# Nanobody variants against a Bacilli cupin type-2 domain-containing protein

Target, cupin type-2 domain-containing protein (Bacilli): MIEKDLNQSTIFPIGEKIDNDYFVGDAYLSMLTTQSNPIGNVTFAPNARNNWHTHEGGQILLVIGGEGYYQEEGKVAQRLKAGDVVEIAAGIKHWHGAASDSWFVHLAIVRDPSKGDTTWLEPVSESQYQEANQSK

Starting nanobody, the first parent sequence, numbered sequentially from 1: QVQLQESGGGLVQAGGSLRLSCAASGNTISNYVVGWYRQAPGKEREFVAGIGNGETNYADSVKGRFTISRDNAKNTVYLQMNSLKPEDTAVYYCAARHYILSVRYWGQGTQVTVSS

This is the structural model for those sequences.
Amino acid sequence: MIEKDLNQSTIFPIGEKIDNDYFVGDAYLSMLTTQSNPIGNVTFAPNARNNWHTHEGGQILLVIGGEGYYQEEGKVAQRLKAGDVVEIAAGIKHWHGAASDSWFVHLAIVRDPSKGDTTWLEPVSESQYQEANQSK
Amino acid sequence: QVQLQESGGGLVQAGGSLRLSCAASGNTISNYVVGWYRQAPGKEREFVAGIGNGETNYADSVKGRFTISRDNAKNTVYLQMNSLKPEDTAVYYCAARHYILSVRYWGQGTQVTVSS
């Protein structure tokens, strides 16, 4: 089963299910450190993704497992795989999540802890998500 | 998700002290930036003090009188309020913002009343 295989192959614990209104589908978070720059391990089940959003201080994603997508408003979605790095500039409207056919695991690094606000926006619609899954 | 419960409010004479507690449940408080806010009748809610990982912040009006601290073993954040003045009278709220998810959660508040 994909979930069991992914859990056995991940470097970090899957953590706890994220339970808020800003995610579609199942996603999980394990906080790895909260010292200098907070870092979390984020896991998305197939089809799961967060809403469109912006980060005041930016964010860095390090992909460590599975396949997923990153998309900035107005641009074509990028398919991501283990080893990929995404540097998200402050204020850029974007989303990320798993591909429809894969779990997706990435580290989230808070670039500037003093600027921690995220503005959560609308959900990524099913049609937008399906269009993204056609990339690469 | 985190639930926050404030306690320790009450009636105190000017010059006195109180210690407020913000007990967290459902998640570990170390995953959050935690702040105390207060709201006097007819006024906007205002920032009082905040504690992140390794850093504290205070509003100018409370510097030197209030101290924020965190006890991770008890999953609790404290606000020690000394040299209280009548203008400190307010409902005090605890708020926590998750470092990664940036979702903010609020407690229900605890009343602090400082009599002259």

No laboratory measurements lie behind what follows: the structures and the effects on binding are all computational predictions.

## R104P

The mutation replaces Arg104, in CDR3 of the nanobody, with proline. Predicted affinity is essentially unchanged, and the parent sequence stays as it is. In the parent model, Arg104 forms a salt bridge with the target's Asp117. Pro104 has no charge and makes no steady contact with the target. Binder residues nearby shift slightly, with His98 now touching target Leu29 and Ser102 touching Asp117. The lost salt bridge probably contributes little here, perhaps because the binder's Arg97 also pairs with Asp117.

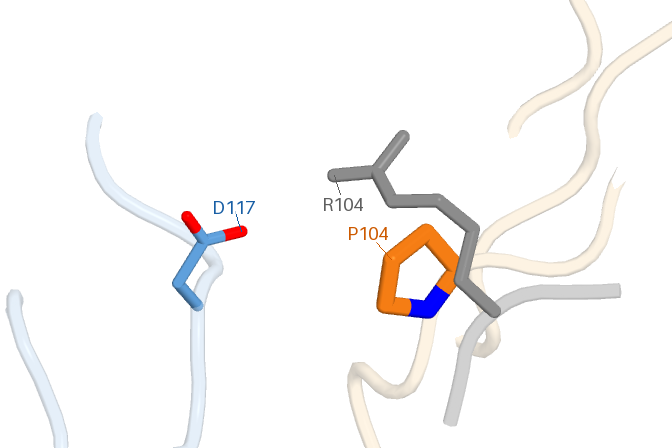
Close-up of R104P, with the old side chain in gray, the new one in orange and target residue Asp117 in blue. Each close-up shows one of several predicted models, with close polar atoms joined by dashes; the discussion ignores those that don't recur across predictions.

## N31D

This variant changes Asn31, in CDR1, to aspartate. Its predicted affinity matches that of the parent sequence, which is retained. Asn31 lies against the target's Met31, and Asp31 does the same. Elsewhere in the binder, His98 gains contact with target Leu29 while Ile100 loses it, and Ser102 reaches Asp117. The two side chains are similar in size, which may be why the added negative charge makes little difference at this spot.

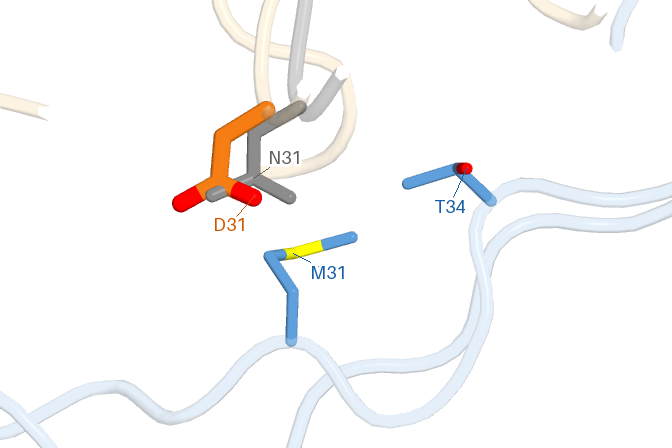
Close-up of N31D with target residues Met31 and Thr34.

## N53Q

Here Asn53, in CDR2, becomes glutamine, a side chain with the same amide group on a longer stem. The modelled interface neither improves nor deteriorates noticeably, so the parent sequence stands. The Asn53 side chain hydrogen-bonds to the backbone of target residues Thr34 and Gln35 and packs against both. Gln53 still packs on the pair but keeps a hydrogen bond only to Thr34. Similar polarity probably accounts for the similar result.

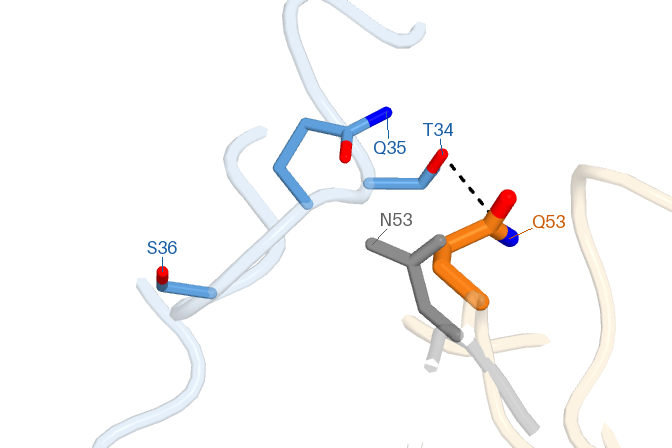
Close-up of N53Q with target residues Thr34, Gln35 and Ser36.

## L101V

The mutation shortens Leu101, in CDR3, to valine. Predicted affinity is lower, and the variant is not carried forward. In the parent model, Leu101 sits among three hydrophobic target residues, Ile18, Phe23 and Leu29, while its backbone hydrogen-bonds to Trp120. Val101 keeps the backbone bond but loses all three side-chain contacts. Valine is just as greasy but smaller, so it probably leaves this hydrophobic patch poorly filled.

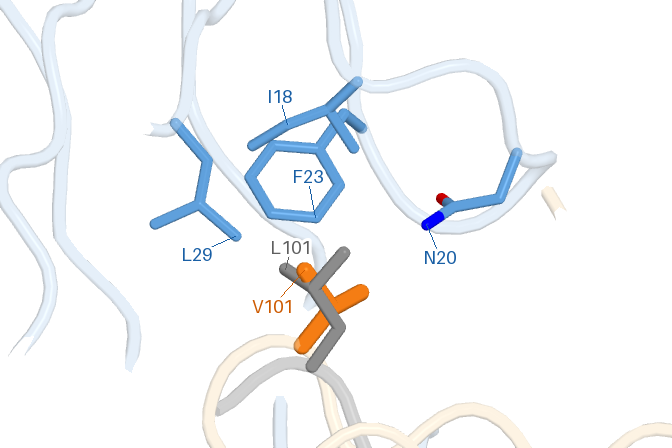
Close-up of L101V with target residues Ile18, Asn20, Phe23 and Leu29.

## S102T

Ser102, the next residue in CDR3, becomes threonine, which keeps the hydroxyl and adds a methyl group. Predicted affinity stays level with the parent sequence, which is kept. The Ser102 side chain hydrogen-bonds to the backbone of target Gly116 and also bonds to and packs on Thr118. Thr102 gives up the Gly116 bond, retains hydrogen bonding at Thr118 and packs on Asp117. Around it, binder Arg97 loses its hydrogen bond and packing at Gly116, and Ile100 leaves Ala108, while Gln1 gains Asn20 and His98 gains Leu29. The retained hydroxyl may be what keeps the variant level.

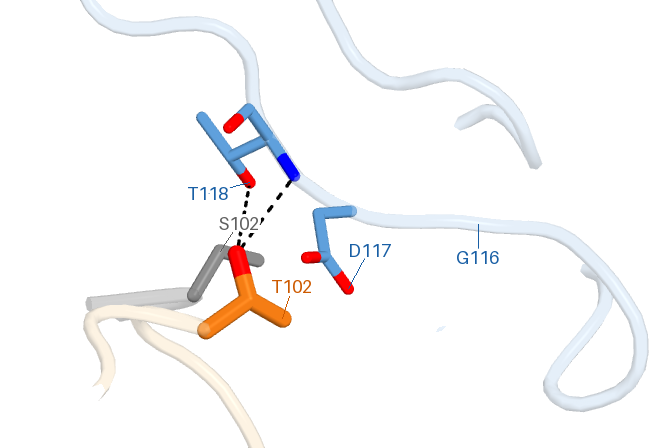
Close-up of S102T with target residues Gly116, Asp117 and Thr118.

## Y99L

In this variant Tyr99, in CDR3, gives way to leucine. Predicted affinity is higher, and Y99L becomes part of the new parent sequence. Both side chains pack against the target's Thr34 and Pro38, so the list of contacts at this position does not change. The only loss is a contact between binder Ile100 and target Ala108. The contacts therefore do not explain the gain; a smaller, fully hydrophobic side chain may simply suit this surface better than a bulky phenol.

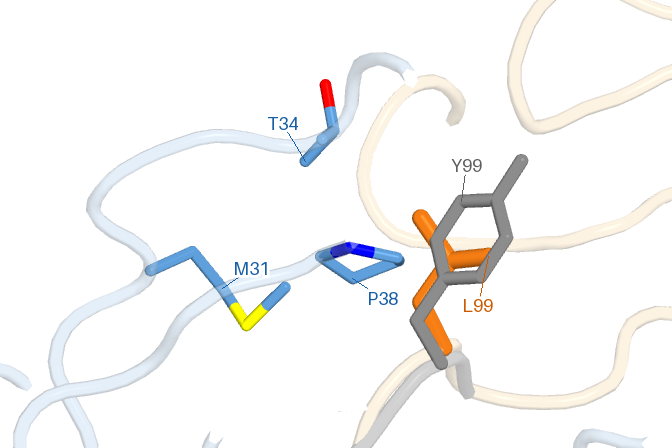
Close-up of Y99L with target residues Met31, Thr34 and Pro38.

## R97G

Arg97, near the start of CDR3, is cut back to glycine. The modelled interface deteriorates, and the parent sequence carrying Leu99 is retained. Arg97 hydrogen-bonds through its side chain to the backbone of target Gly116 and forms a salt bridge with Asp117. Gly97 has no side chain and makes no steady contact with the target. Losing both the positive charge and the hydrogen bond is the likely reason for the decline.

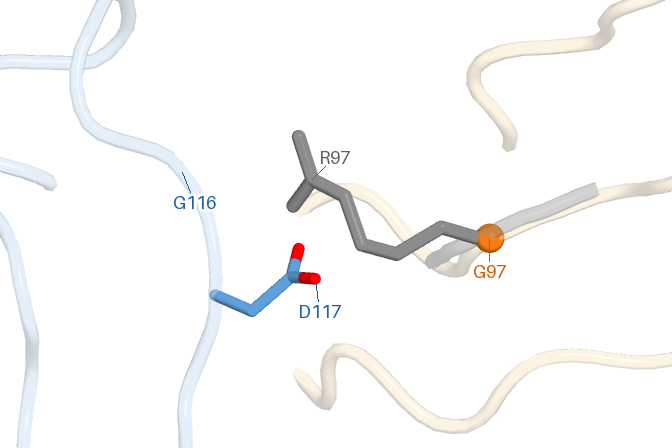
Close-up of R97G with target residues Gly116 and Asp117.

## S102M

Ser102 is replaced by methionine, a longer and hydrophobic side chain. Predicted affinity is lower than that of the parent sequence, which stays in place. In this parent, the Ser102 side chain hydrogen-bonds to the backbone of Gly116 and Thr118 on the target and packs on Asp117 and Thr118. Met102 only packs on Thr118. New contacts appear from binder Gln1 to Asn20, Ile100 to Gly40 and Val103 to Trp120, without making up the difference. The lost hydroxyl probably matters, since this stretch of the target offers polar partners.

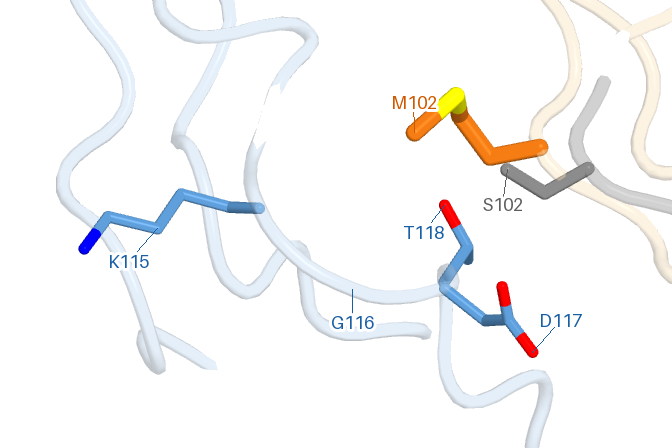
Close-up of S102M with target residues Lys115, Gly116, Asp117 and Thr118.

## L99P

This mutation puts proline in place of Leu99 in CDR3. The variant falls below the parent sequence in predicted affinity and is set aside. Leu99 packs on target residues Thr34 and Pro38, whereas Pro99 reaches only Pro38. Binder Asn31 picks up a contact with Thr34, but Asn53 loses its side-chain hydrogen bond to the backbone of Ser36, and Ile100 loses Ile39. Proline's smaller, more rigid side chain probably covers less of the surface.

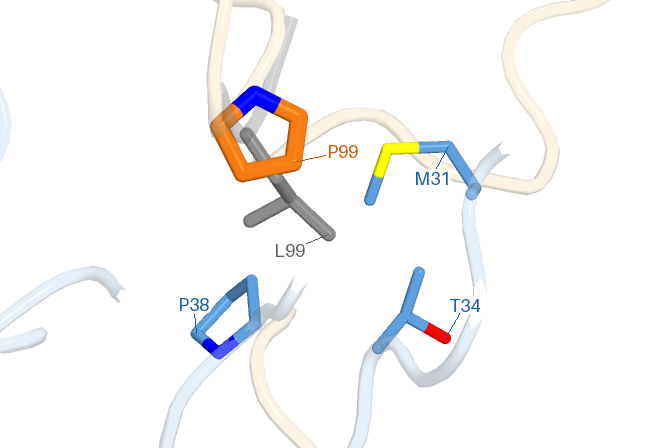
Close-up of L99P with target residues Met31, Thr34 and Pro38.

## N53L

Asn53 in CDR2 is changed to leucine, trading an amide for a hydrophobic side chain. Predicted affinity is lower, and the parent sequence remains unchanged. Asn53 hydrogen-bonds through its side chain to the backbone of Ser36 and packs on Ser36 and Pro38 of the target. Leu53 instead packs on Met31, Thr33 and Thr34, with its own backbone hydrogen-bonding to Thr34. Binder residues Thr28, Val33 and Glu55 gain contacts with Glu16, Thr34 and Thr34 respectively, while Ile100 loses Ile39 and Val103 loses Tyr22. A count of contacts would not foretell this result; the larger hydrophobic group may favor a less suitable placement of the binder.

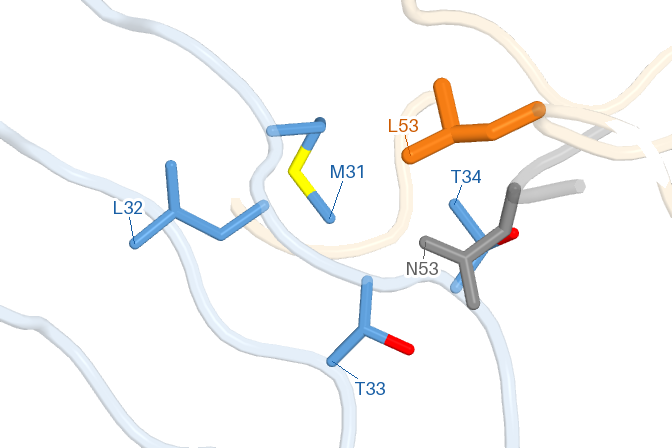
Close-up of N53L, with the old binder laid onto the new pose and target residues Met31, Leu32, Thr33 and Thr34 shown.

## E55L

The variant swaps Glu55, in CDR2, for leucine. The modelled interface improves, and E55L joins Y99L in the parent sequence. Glu55 makes no steady contact with the target, but Leu55 packs on Pro113 and Ser114. Nearby, the Asn53 side chain gains a hydrogen bond to the backbone of Pro113, and Leu99 gains Met31, while Ile100 loses Ile39. A hydrophobic side chain in place of a charged one probably suits the contact with Pro113.

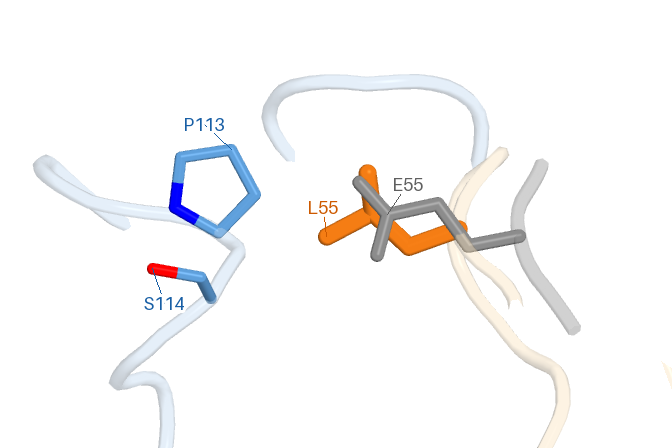
Close-up of E55L with target residues Pro113 and Ser114.

## N53K

Here Asn53 becomes lysine, which is longer and positively charged. Predicted affinity is much lower, and the parent sequence is kept. Asn53 shares a backbone-to-backbone hydrogen bond with target Ser36, packs on Pro38 and uses its side chain to bond to the backbone of Pro113. Lys53 keeps the last two interactions and also packs on Pro113, but the Ser36 bond disappears. Leu55 loses both Pro113 and Ser114, and Arg97 loses its hydrogen bond to the backbone of Gly116. The long, charged side chain probably crowds out its neighbor Leu55 and finds no opposite charge among its contacts.

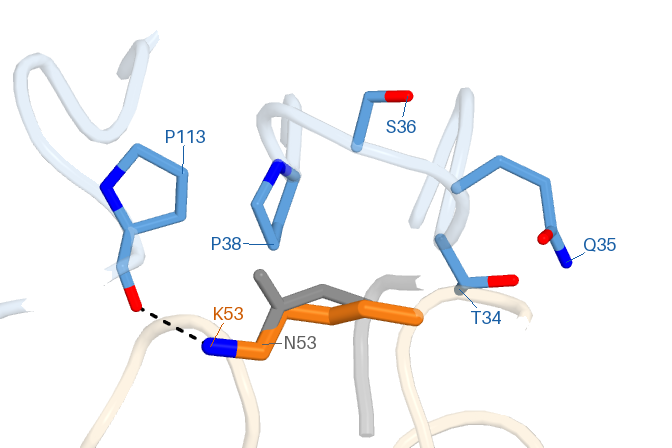
Close-up of N53K with target residues Thr34, Gln35, Ser36, Pro38 and Pro113.

## H98N

His98, in CDR3, is replaced by asparagine. The variant's predicted affinity is far below that of the parent sequence, which is retained. His98 packs on the target's Met31; Asn98 makes only marginal contact with Met31 and Leu29. Leu55 also loses Pro113 and Ser114, and Asn53 loses its hydrogen bond to Pro113. Gains by Ile100 at Ile39 and Ala108, and by Ser102 at the backbone of Gly116, do not compensate. Asparagine is smaller and lacks the aromatic ring, so it probably covers Met31 less well.

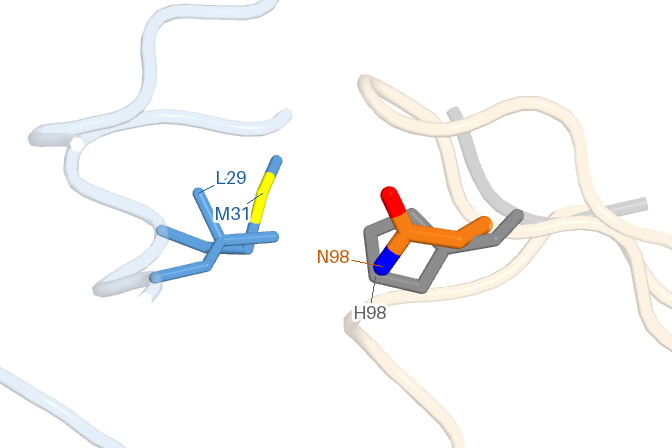
Close-up of H98N with target residues Leu29 and Met31.

## N53A

The mutation trims Asn53 to alanine, leaving a single methyl group. Predicted affinity is higher, and N53A enters the parent sequence beside Y99L and E55L. Asn53's backbone bond to target Ser36 and its side-chain bond to the backbone of Pro113 both vanish, while packing on Pro38 remains. The neighboring binder residue Gly54 forms a new backbone-to-backbone hydrogen bond with Gln35. The contacts account for the gain only in part; a small, uncharged side chain may let CDR2 settle more easily here.

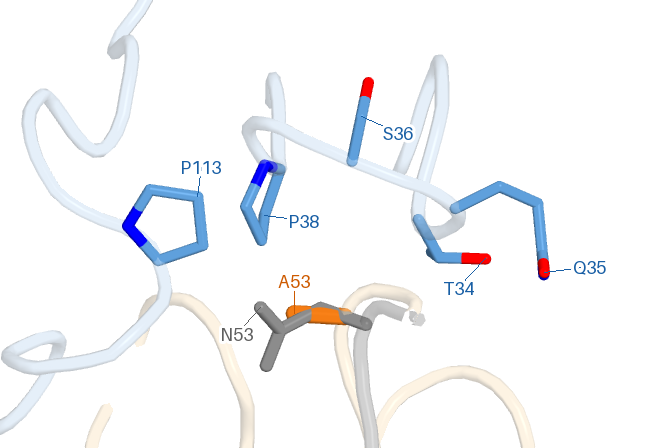
Close-up of N53A with target residues Thr34, Gln35, Ser36, Pro38 and Pro113.

## L101F

Leu101 becomes phenylalanine, which is hydrophobic but larger and aromatic. Predicted affinity is much lower, and the parent sequence stays. Phe101 touches the same target residues as Leu101, namely Ile18, Phe23 and Leu29, and keeps the backbone hydrogen bond to Trp120. The changes lie elsewhere: the backbone bonds from Ser30 to Thr34 and from Gly54 to Gln35 are lost, as is Asn31's contact with Met31. Ala53 gains a backbone bond with Ser36, and Ser102 gains contacts at Gly116 and Asp117. The extra bulk may push the rest of the binder out of its preferred position.

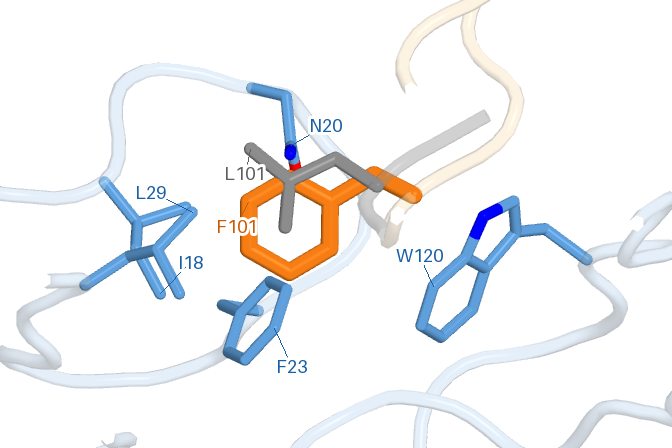
Close-up of L101F with target residues Ile18, Asn20, Phe23, Leu29 and Trp120.

## S102G

This variant removes the Ser102 side chain by changing it to glycine. The modelled interface deteriorates, and the parent sequence is unchanged. Ser102 hydrogen-bonds to target Asp117 and to the backbone of Thr118, and packs on Thr118. Gly102 has only slight contact with Gly116 and Thr118. Arg97 gains contacts at Pro113 and Gly116, and Ile100 regains Ile39, but the CDR1 and CDR2 backbone bonds to Thr34 and Gln35 are lost, along with Leu55's contact with Pro113. The missing hydroxyl is a probable cause.

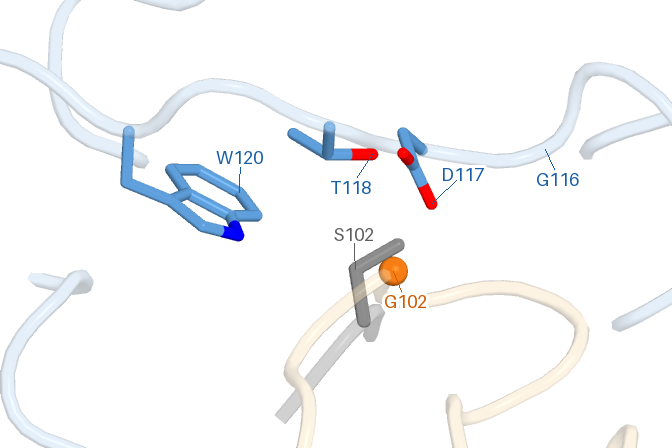
Close-up of S102G with target residues Gly116, Asp117, Thr118 and Trp120.

## A53D

Ala53 in CDR2 is changed to aspartate, which introduces a negative charge. Predicted affinity is much lower, and the variant is not adopted. Ala53 packs on the target's Pro38; Asp53 packs on Gln35 instead. Ser30 and Gly54 lose their backbone hydrogen bonds to Thr34 and Gln35, and Leu55 loses Pro113. Arg97 gains Gly116, and Ile100 gains Ile39 and Gly40. The charge finds no opposite partner among the modelled contacts, which probably makes it costly.

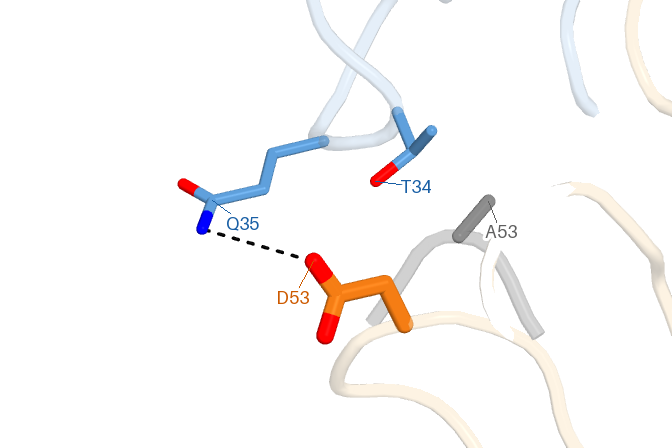
Close-up of A53D, with the old binder laid onto the new pose and target residues Thr34 and Gln35 shown.

## L101P

The mutation replaces Leu101 with proline. Predicted affinity is much lower, and the parent sequence is retained. Leu101 packs on Ile18, Phe23 and Leu29 of the target and forms the backbone hydrogen bond to Trp120. With Pro101, the model does not settle on a reliable placement of the binder, so no replacement contacts can be described. Proline's rigid ring may prevent CDR3 from adopting the shape it needs.

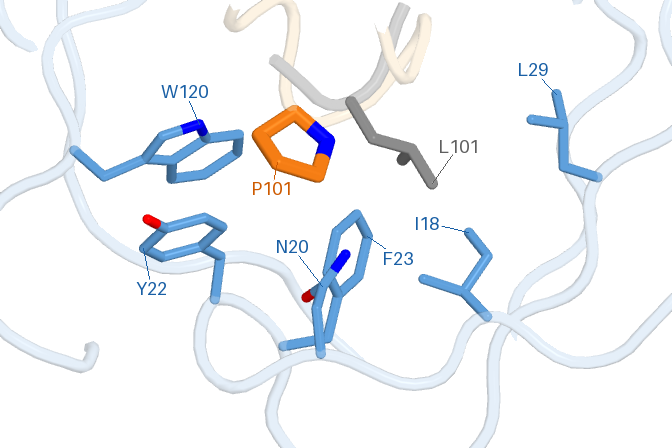
Close-up of L101P with target residues Ile18, Asn20, Tyr22, Phe23, Leu29 and Trp120.

## Overall best sequence

The best design combines Y99L, E55L and N53A, and its predicted affinity is far higher than that of the starting nanobody. The model of its interface is confident, though actual binding remains unknown.

Final nanobody: QVQLQESGGGLVQAGGSLRLSCAASGNTISNYVVGWYRQAPGKEREFVAGIGAGLTNYADSVKGRFTISRDNAKNTVYLQMNSLKPEDTAVYYCAARHLILSVRYWGQGTQVTVSS

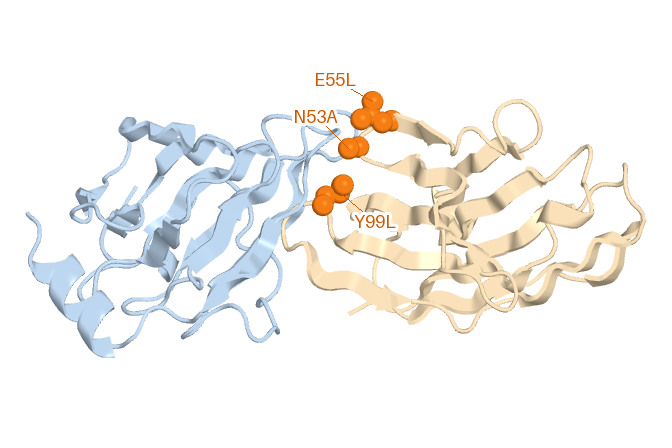
The whole final complex, with the target in pale blue, the binder in pale orange and the side chains that differ from the start as orange spheres.

## What this target wants from a binder

The predictions favor a CDR3 that carries most of the interface. At position 101 they favor leucine, set among the target's Ile18, Phe23 and Leu29: valine is too small to keep those contacts, while phenylalanine and proline fare much worse. Position 102 calls for a small side chain with a hydroxyl near Asp117 and Thr118. Serine and threonine rank alike, whereas methionine and glycine lose ground.

Arginine is favored over glycine at position 97, facing Gly116 and Asp117, and histidine over asparagine at position 98, against Met31. Each rests on a single comparison. At position 99, leucine is preferred to both tyrosine and proline beside Thr34 and Pro38.

In CDR2, leucine at position 55 adds hydrophobic contact with Pro113 and Ser114 where glutamate has none. Position 53 favors small, uncharged alanine. Asparagine and glutamine rank alike in the starting sequence, leucine is worse, and either charge is strongly disfavored.

Positions 31 and 104 appear tolerant, since N31D and R104P change little, though both are tested only in the starting sequence. The predictions therefore advise against charge at position 53, against altering the size or shape of Leu101, and against giving up the polar contacts of Arg97 and Ser102. They also caution that matching contacts do not guarantee matching affinity, as Y99L and L101F both show.